Nanobody changes at an archaeal 4Fe-4S dicluster domain protein

An arginine on a short helix marked this site, offering a long side chain that can both pack and donate hydrogen bonds. Beside it lay a valine and a loop bearing proline, alanine and methionine. The target was a 4Fe-4S dicluster domain protein from Archaea, possibly just one domain of it, and the binder was a 121-residue nanobody. Every structure and effect described here was predicted, and none was measured.

Target sequence: MVTGVDDVGLENCIYCGACFRYCSLNAYKELDGMELKALVAAVARIARRGFRPEKDMQVKELLDRCTLQGDCDRVCPAMVRPFLRNKAAKKKIEEAGVCD

Starting nanobody: QVQLVESGGRLVQTGGSLRLSCAASGDTLYNYTLGWFRQAPGKEREFVAAIMWYGGPTYYADSVAGRFTISRDNAKNTVALQMNSLKPEDTAIYYCAATDVSRKHYLEPYWGQGTQVTVSS

Modelled complex:
């Protein structure tokens, strides 16, 4: 049995935010370093624990900008798979039934 | 198609310094995110340091910050790790890794074969 989040070694993530900072779509260029770090942590938490509509809607709005291009895996300094993290978090949001 | 070869690992005493080097062949490293990782016996491989492509920022594990410096030399097609104030817990096999940021799809990082660093008390 395989869970997508556990299989990508997110324990090795250094929470630097590079995966969002260097998004090829420039989708996050207005966020500062602390905001990017917080976004990494929040998306990872959703991927592992699930989506909480009353707490996580702002994170969902930011994550919705991700089109799953995969650029984040290529720029990750810790060489983990942020693409799979984002995909898993999007799946958790979908499972929660939040329509956009 | 990129080959990475680490060198410079050896036995050093606590408090000493050592410089590791990683030479690449098969492609130029300009468009690569480069990193150093290490693995001690019985432990999982852990992140040590990285330098982003071109002249991008550097990142360090908390355990080595202030003691280790990663650098690249695009003319020599190498990446280096300067290790100062070495401690016995720095003992490990050190691996060089490279991820091609110019590709449109995921490729696994290239890894070197490793070089042994041993820090004696």
């Amino acid at each position: 049995m395989v869970t997508g989040v556990d299989d990508v070694g997110l324990e090795n993530c250094i929470y630097c935010g590079a995966c969002f900072r260097y998004c090829s779509l420039n989708a996050y260029k207005e966020l500062d370093g602390m905001e990017l770090k917080a976004l990494v942590a929040a998306v990872a938490r959703i991927a592992r624990r699930g989506f909480r509509p009353e707490k996580d809607m702002q994170v969902k709005e930011l994550l919705d900008r991700c089109t799953l291009q995969g650029d984040c895996d290529r720029v990750c300094p810790a060489m983990v798979r942020p693409f799979l993290r984002n995909k898993a978090a999007k799946k958790k949001i979908e499972e929660a039934g939040v329509c956009d | 198609q990129v080959q990475l070869v680490e060198s410079g690992g050896r036995l050093v005493q606590t408090g000493g310094s050592l410089r590791l080097s990683c030479a690449a062949s098969g492609d130029t490293l300009y468009n690569y995110t480069l990193g150093w990782f290490r693995q001690a016996p019985g432990k999982e491989r852990e992140f040590v340091a990285a330098i982003m492509w071109y002249g991008g920022p550097t990142y360090y594990a908390d355990s080595v910050a202030g003691r280790f410096t990663i650098s690249r030399d695009n003319a020599k097609n190498t990446v280096a790790l300067q290790m100062n104030s070495l401690k016995p817990e720095d003992t490990a096999i050190y691996y060089c890794a490279a991820t091609d940021v110019s590709r449109k799809h995921y490729l696994e990082p290239y890894w070197g074969q490793g070089t042994q660093v041993t820090v004696s008390s």

Residues are numbered sequentially along each chain, not by an antibody scheme. At the start, the nanobody's CDR3 met target D73, R74, M79 and R81. Its CDR2 lay against target I14, C16, Y22, V75 and P77, with framework residues F37 and F47 covering nearby loop residues. Each candidate carried two nanobody changes and was compared with the template, the best design up to that point.

The first candidate combined A50→Y and Y59→F in CDR2, and predicted affinity fell steeply. A50 had rested on target P77, and Y59 on target I14, C16 and P77. No reliable pose emerged for the candidate. Phenylalanine removes only a hydroxyl, whereas tyrosine adds a whole ring to alanine, so crowding at position 50 was a plausible but unproven cause. The template was kept.

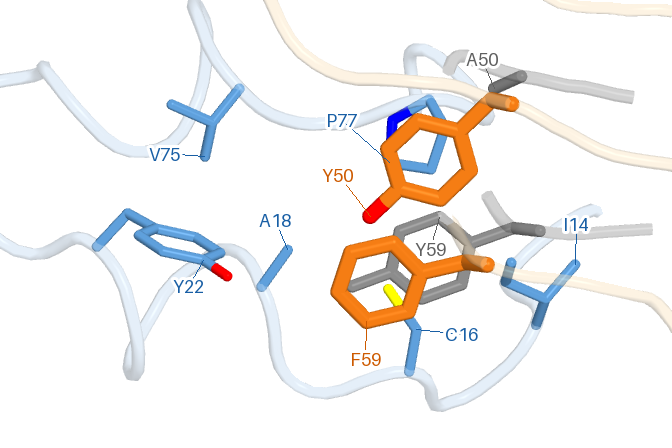
Y59→F and A50→Y near target I14, C16, Y22 and P77, with old side chains in gray, new ones in orange and target residues in blue. Each close-up shows one of several predicted models, with close polar atoms joined by dashes; the text goes by what most predictions agree on, which may be fewer bonds.

L34→H in CDR1 with H105→G in CDR3 was predicted to be tolerated, leaving the design about level. Position 34 lost its marginal contact with target M79. H105 had only brushed target R74, while the glycine made backbone hydrogen bonds to target D71 and R74. The new bonds brought no net gain in this pairing, and neither change was adopted.

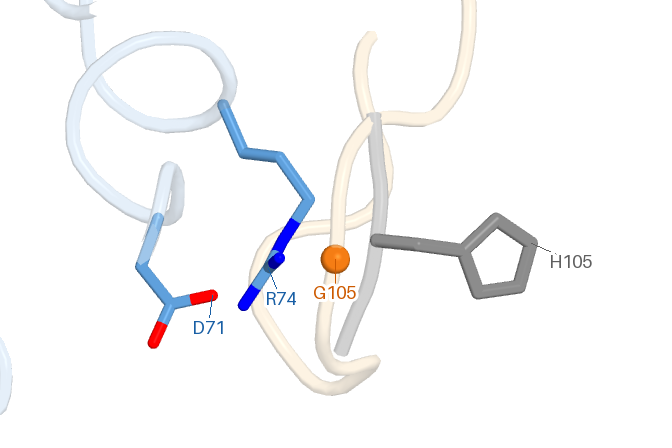
H105→G beside target D71 and R74.

G35→I in CDR1 and P57→V in CDR2 were predicted to destabilize the complex severely. G35 had grazed target M79 and P57 target Y22, and the candidate could not be placed with confidence. Such light contacts explained little, although replacing glycine or proline can disturb a binder's own shape. Both changes were dropped.

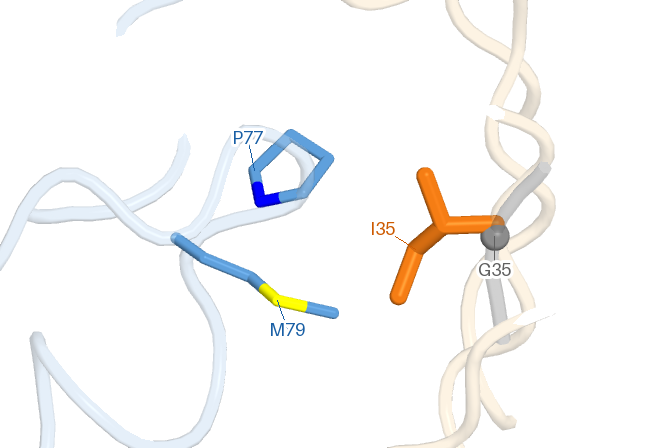
G35→I near target P77 and M79.

With L34→M and Y106→Q, the nanobody was a poorer predicted binder and did not replace the template. L34 had been at the fringe of target M79, while Y106 in CDR3 had lain against target D73 and R81. The new pose was uncertain. Glutamine keeps some polarity but lacks a flat ring to lay against an arginine, which may have mattered.

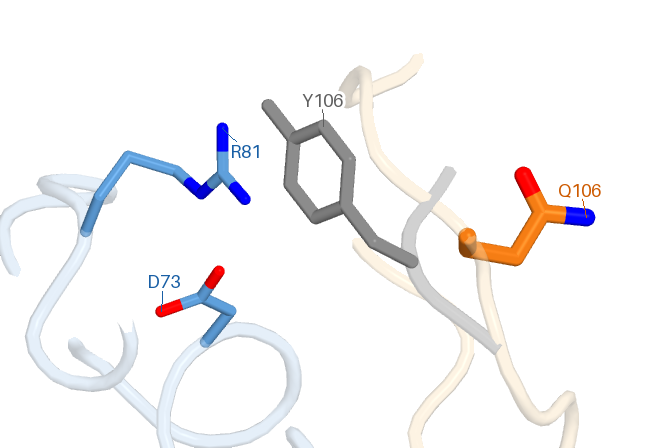
Y106→Q beside target D73 and R81.

The CDR3 pair T99→W and Y106→W was predicted to be highly damaging and was discarded. T99 had packed against target R74, and Y106 against target D73 and R81. No dependable pose was found with the two tryptophans, whose bulk may have kept the loop from fitting around this helix.

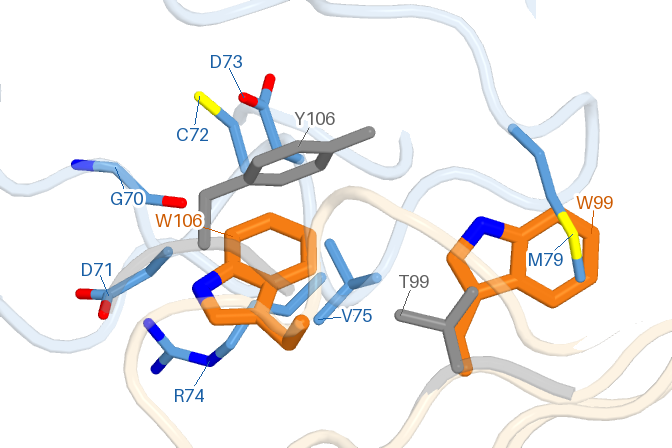
Y106→W and T99→W, laid onto the template's pose, near target D73, R74, V75 and M79.

Predicted affinity fell sharply for T99→W with K104→Y, and the template stood. K104 in CDR3 had scarcely reached target R74, and again the pose was unresolved. Two large losses sharing T99→W suggested too little room for tryptophan beside the arginine, though it was never tried alone.

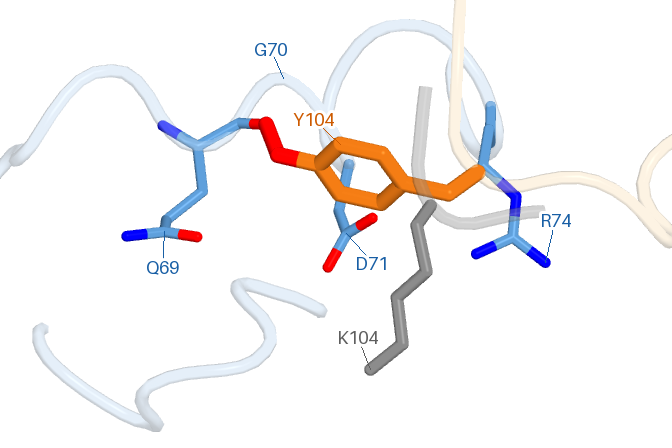
K104→Y near target Q69, D71 and R74.

T99→N together with R103→G, both in CDR3, was predicted to stabilize the complex. Asparagine kept the threonine's contact with target R74, reached target M79 and hydrogen-bonded to the backbone of target D73. A short amide suits such a place, since it can satisfy a backbone group with little bulk. G103 retained the backbone hydrogen bond to target R74, and nanobody H105 gained one. Removing a positive charge near the target's arginine may also have helped. The pair became the new template.

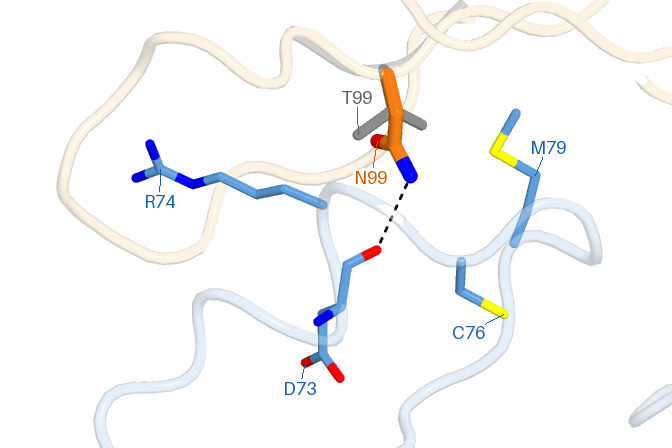
T99→N among target D73, R74, C76 and M79.

A50→S with Y106→D gave a poorer predicted binder and was set aside. Serine stayed against target P77 and added a hydrogen bond to its backbone, while nanobody T33 gained contacts with target R74 and M79. Aspartate, however, gave up the tyrosine's packing on target D73 and R81 and only skimmed R74. Extra hydrogen bonds apparently did not make up for the missing ring.

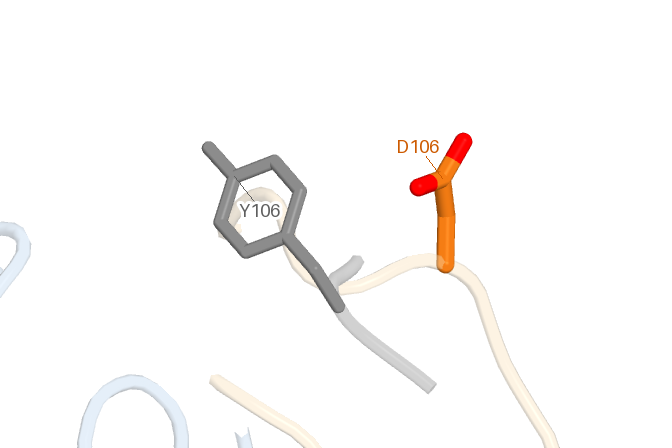
Y106→D, with the old binder laid onto the new pose and no target residue near enough to draw.

D100→A and P109→V in CDR3 were predicted to destabilize the complex greatly, so neither was kept. Position 100 lost a faint contact with target R74, and valine met target M79 as proline had. Elsewhere, nanobody K104 gained a hydrogen bond to target Q69, but M52 left target P77 and W53 moved from target Y22 to R74. These distant shifts suggested that altering CDR3 had reseated the whole nanobody.

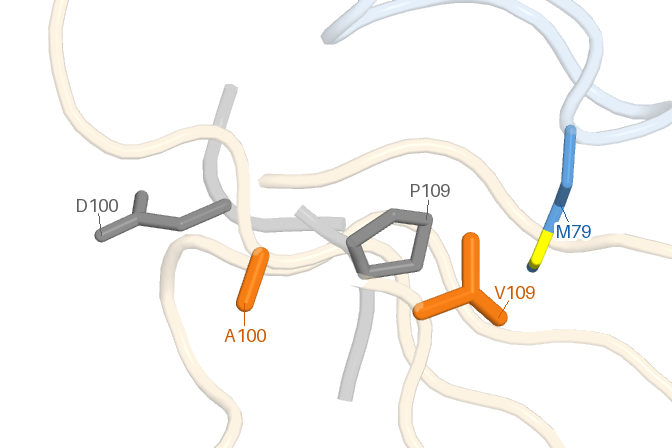
P109→V and D100→A, with target M79.

For W53→F in CDR2 with H105→G, predicted affinity rose. Phenylalanine covered target Y22 and V75 as tryptophan had, using a smaller ring. G105 made backbone hydrogen bonds to target D71 and R74, where histidine had bonded only to R74. Nanobody N99 added a bond to the backbone of target C76, K104 gained a backbone bond to target R74, and T33 settled on target P77. Glycine may have let the loop approach more closely, but its earlier pairing had been neutral, so the credit could not be divided. Both changes entered the template.

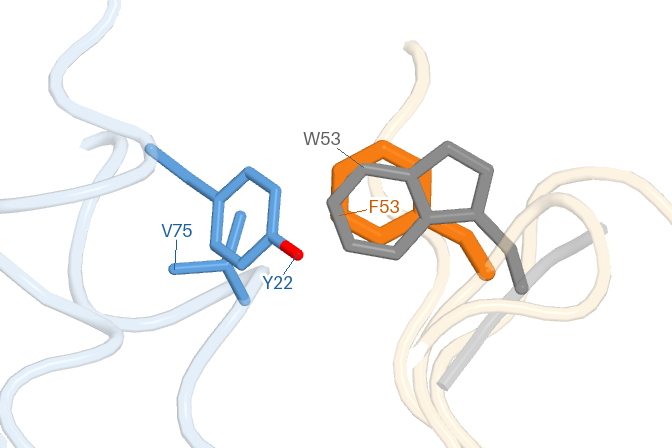
W53→F against target Y22 and V75.

Combining F53→K with G103→Y was predicted to be very damaging, and the template was retained. Lysine made no lasting contact where the ring had covered target Y22 and V75, consistent with a patch that prefers an aromatic partner to a charge. Y103 made a backbone hydrogen bond to target R74, which G103 had only grazed in this template. Meanwhile, the newly gained contacts of nanobody T33, N99 and K104 disappeared.

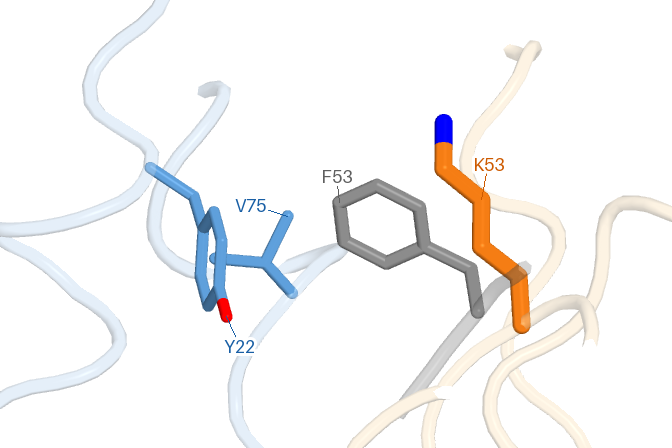
F53→K near target Y22 and V75.

N99→E with Y106→D yielded a far poorer predicted binder, which was rejected. Glutamate still touched target R74 and M79 but lost the hydrogen bonds to the backbones of D73 and C76. Unlike an amide, a carboxylate cannot donate to backbone carbonyls. D106 exchanged packing on target D73 and R81 for a backbone bond to R74, while nanobody D100 and K104 lost their bonds to that arginine. Adding acids near a positive residue was evidently not enough.

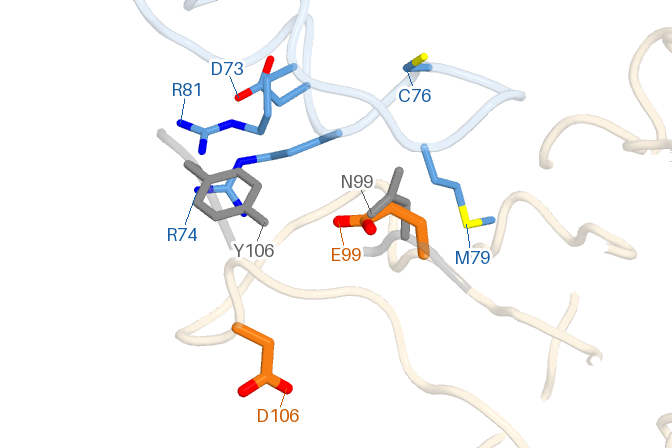
N99→E and Y106→D with target D73, R74, C76, M79 and R81.

Predicted affinity fell with V101→E and G103→Y in CDR3, leaving the template in place. V101 had sat against target V75, a nonpolar pairing that glutamate reduced to a glancing touch. Tyrosine, like glycine, hardly engaged target D71 and R74. Nanobody N99 and L107 gained hydrogen bonds to target R74 as K104 lost one, which apparently did not compensate.

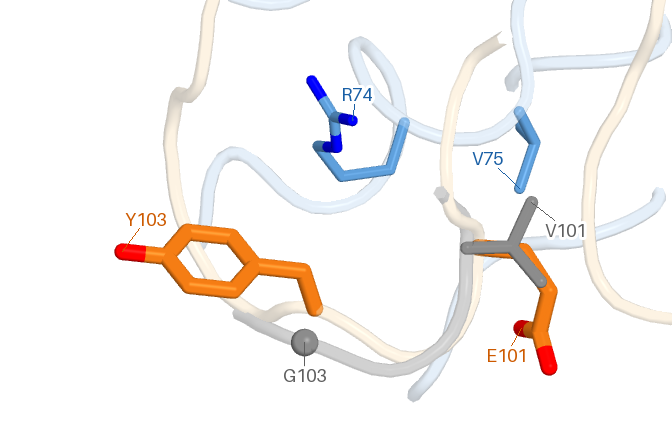
V101→E and G103→Y near target R74 and V75.

G103→L and L107→P in CDR3 were predicted to destabilize the complex and were not adopted. L103 made a backbone hydrogen bond to target R74, and proline preserved the packing of position 107 on that residue. Yet nanobody N99 lost its bond to target C76, G105 its bond to target D71, and T33 its contact with target P77. Both changes restrict backbone freedom, which may have distorted the loop.

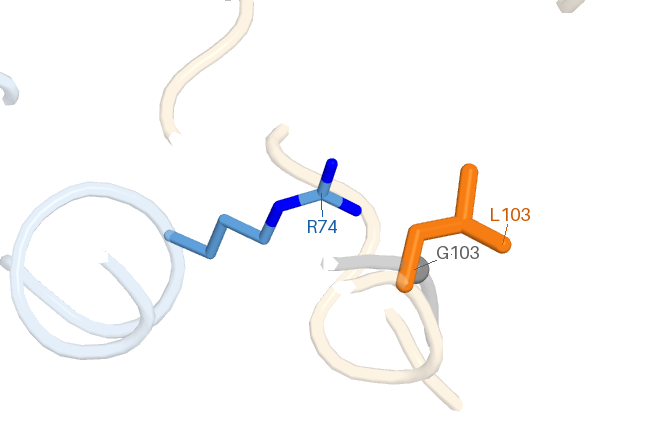
G103→L beside target R74.

M52→L with Y59→L in CDR2 was predicted to be damaging, and the template stayed. M52 had spanned target A18, Y22, V75 and P77, whereas the shorter, branched leucine reached only Y22 and P77. L59 kept the tyrosine's partners, target I14, C16 and P77. Hydrophobic character alone seemed insufficient on this surface, where reach and shape probably counted too.

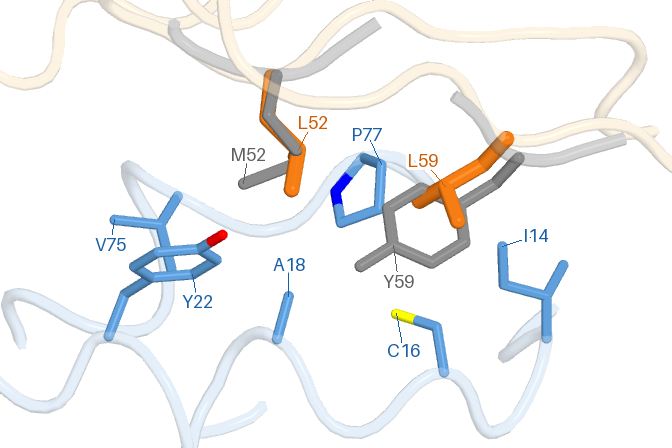
M52→L and Y59→L with target I14, C16, A18, Y22, V75 and P77.

The candidate bearing G35→L and Y106→F was a much poorer predicted binder and was discarded. G35 had bordered target M79 and Y106 had lain on target D73 and R81, but no trustworthy pose remained. Phenylalanine preserved the ring, and both bulky replacements of G35 had now accompanied large losses. That suggested a lack of space at position 35, without excluding a role for the tyrosine hydroxyl.

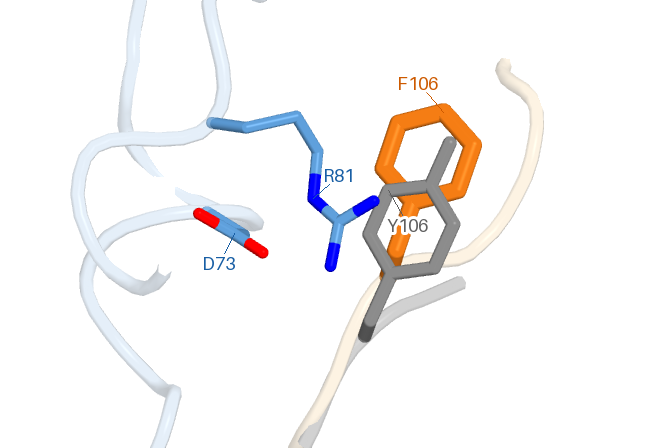
Y106→F beside target D73 and R81.

L34→M in CDR1 with Y54→R in CDR2 was predicted to be advantageous and became the template. Methionine, like leucine, only skirted target M79, and neither residue at position 54 held a steady target contact. Nanobody T33 gained a hydrogen bond to the backbone of target V75, while F47 lost contact with target P77 and A78. The changed residues' own contacts did not explain the gain, which may have been indirect.

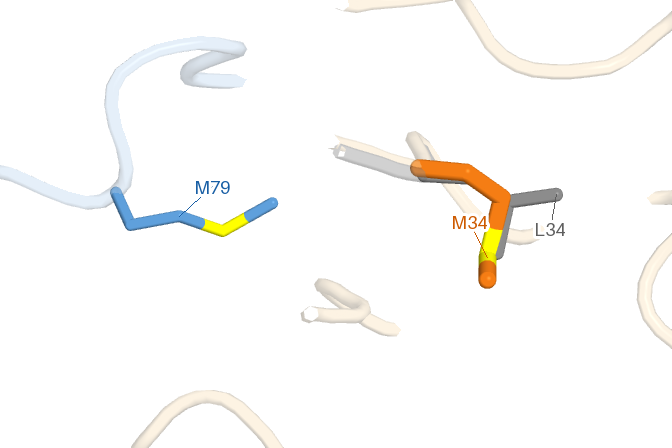
L34→M near target M79.

This template was the best design overall, a far better predicted binder than the start, with a confidently modelled interface. It carried L34→M, W53→F, Y54→R, T99→N, R103→G and H105→G.

Final nanobody: QVQLVESGGRLVQTGGSLRLSCAASGDTLYNYTMGWFRQAPGKEREFVAAIMFRGGPTYYADSVAGRFTISRDNAKNTVALQMNSLKPEDTAIYYCAANDVSGKGYLEPYWGQGTQVTVSS

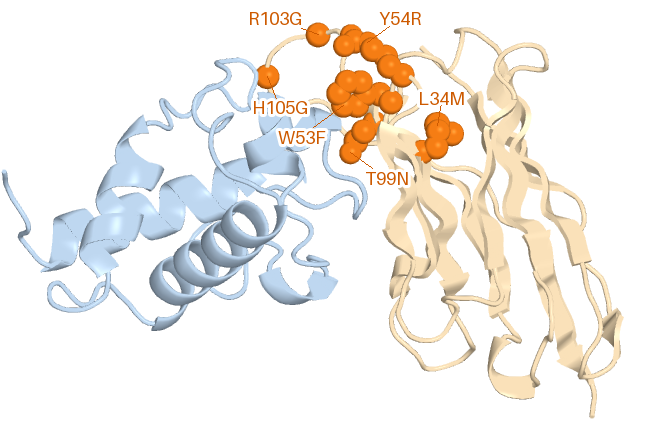
The final complex, with the target in pale blue, the nanobody in pale orange and side chains differing from the start as orange spheres.

Because changes came in pairs, the preferences at single positions remained inferences. The predictions favored a CDR3 that met target R74 through its backbone, at nanobody positions 100, 104 and 105, with glycine at 103 and 105. They favored a short amide at 99 for the backbones of target D73 and C76, valine at 101 for target V75, and tyrosine at 106 for target D73 and R81.

On the neighboring nonpolar surface, they favored a flexible methionine at nanobody position 52, an aromatic ring at 53 for target Y22 and V75, a small residue at 50 against target P77, and tyrosine at 59 over target I14 and C16. Nanobody F37, A97, P109 and W111 enclosed target M79. The predictions argued against bulk at nanobody positions 35, 50, 99 and 103, against charges at 53, 99, 101 and 106, and against replacing D100 and P109 together.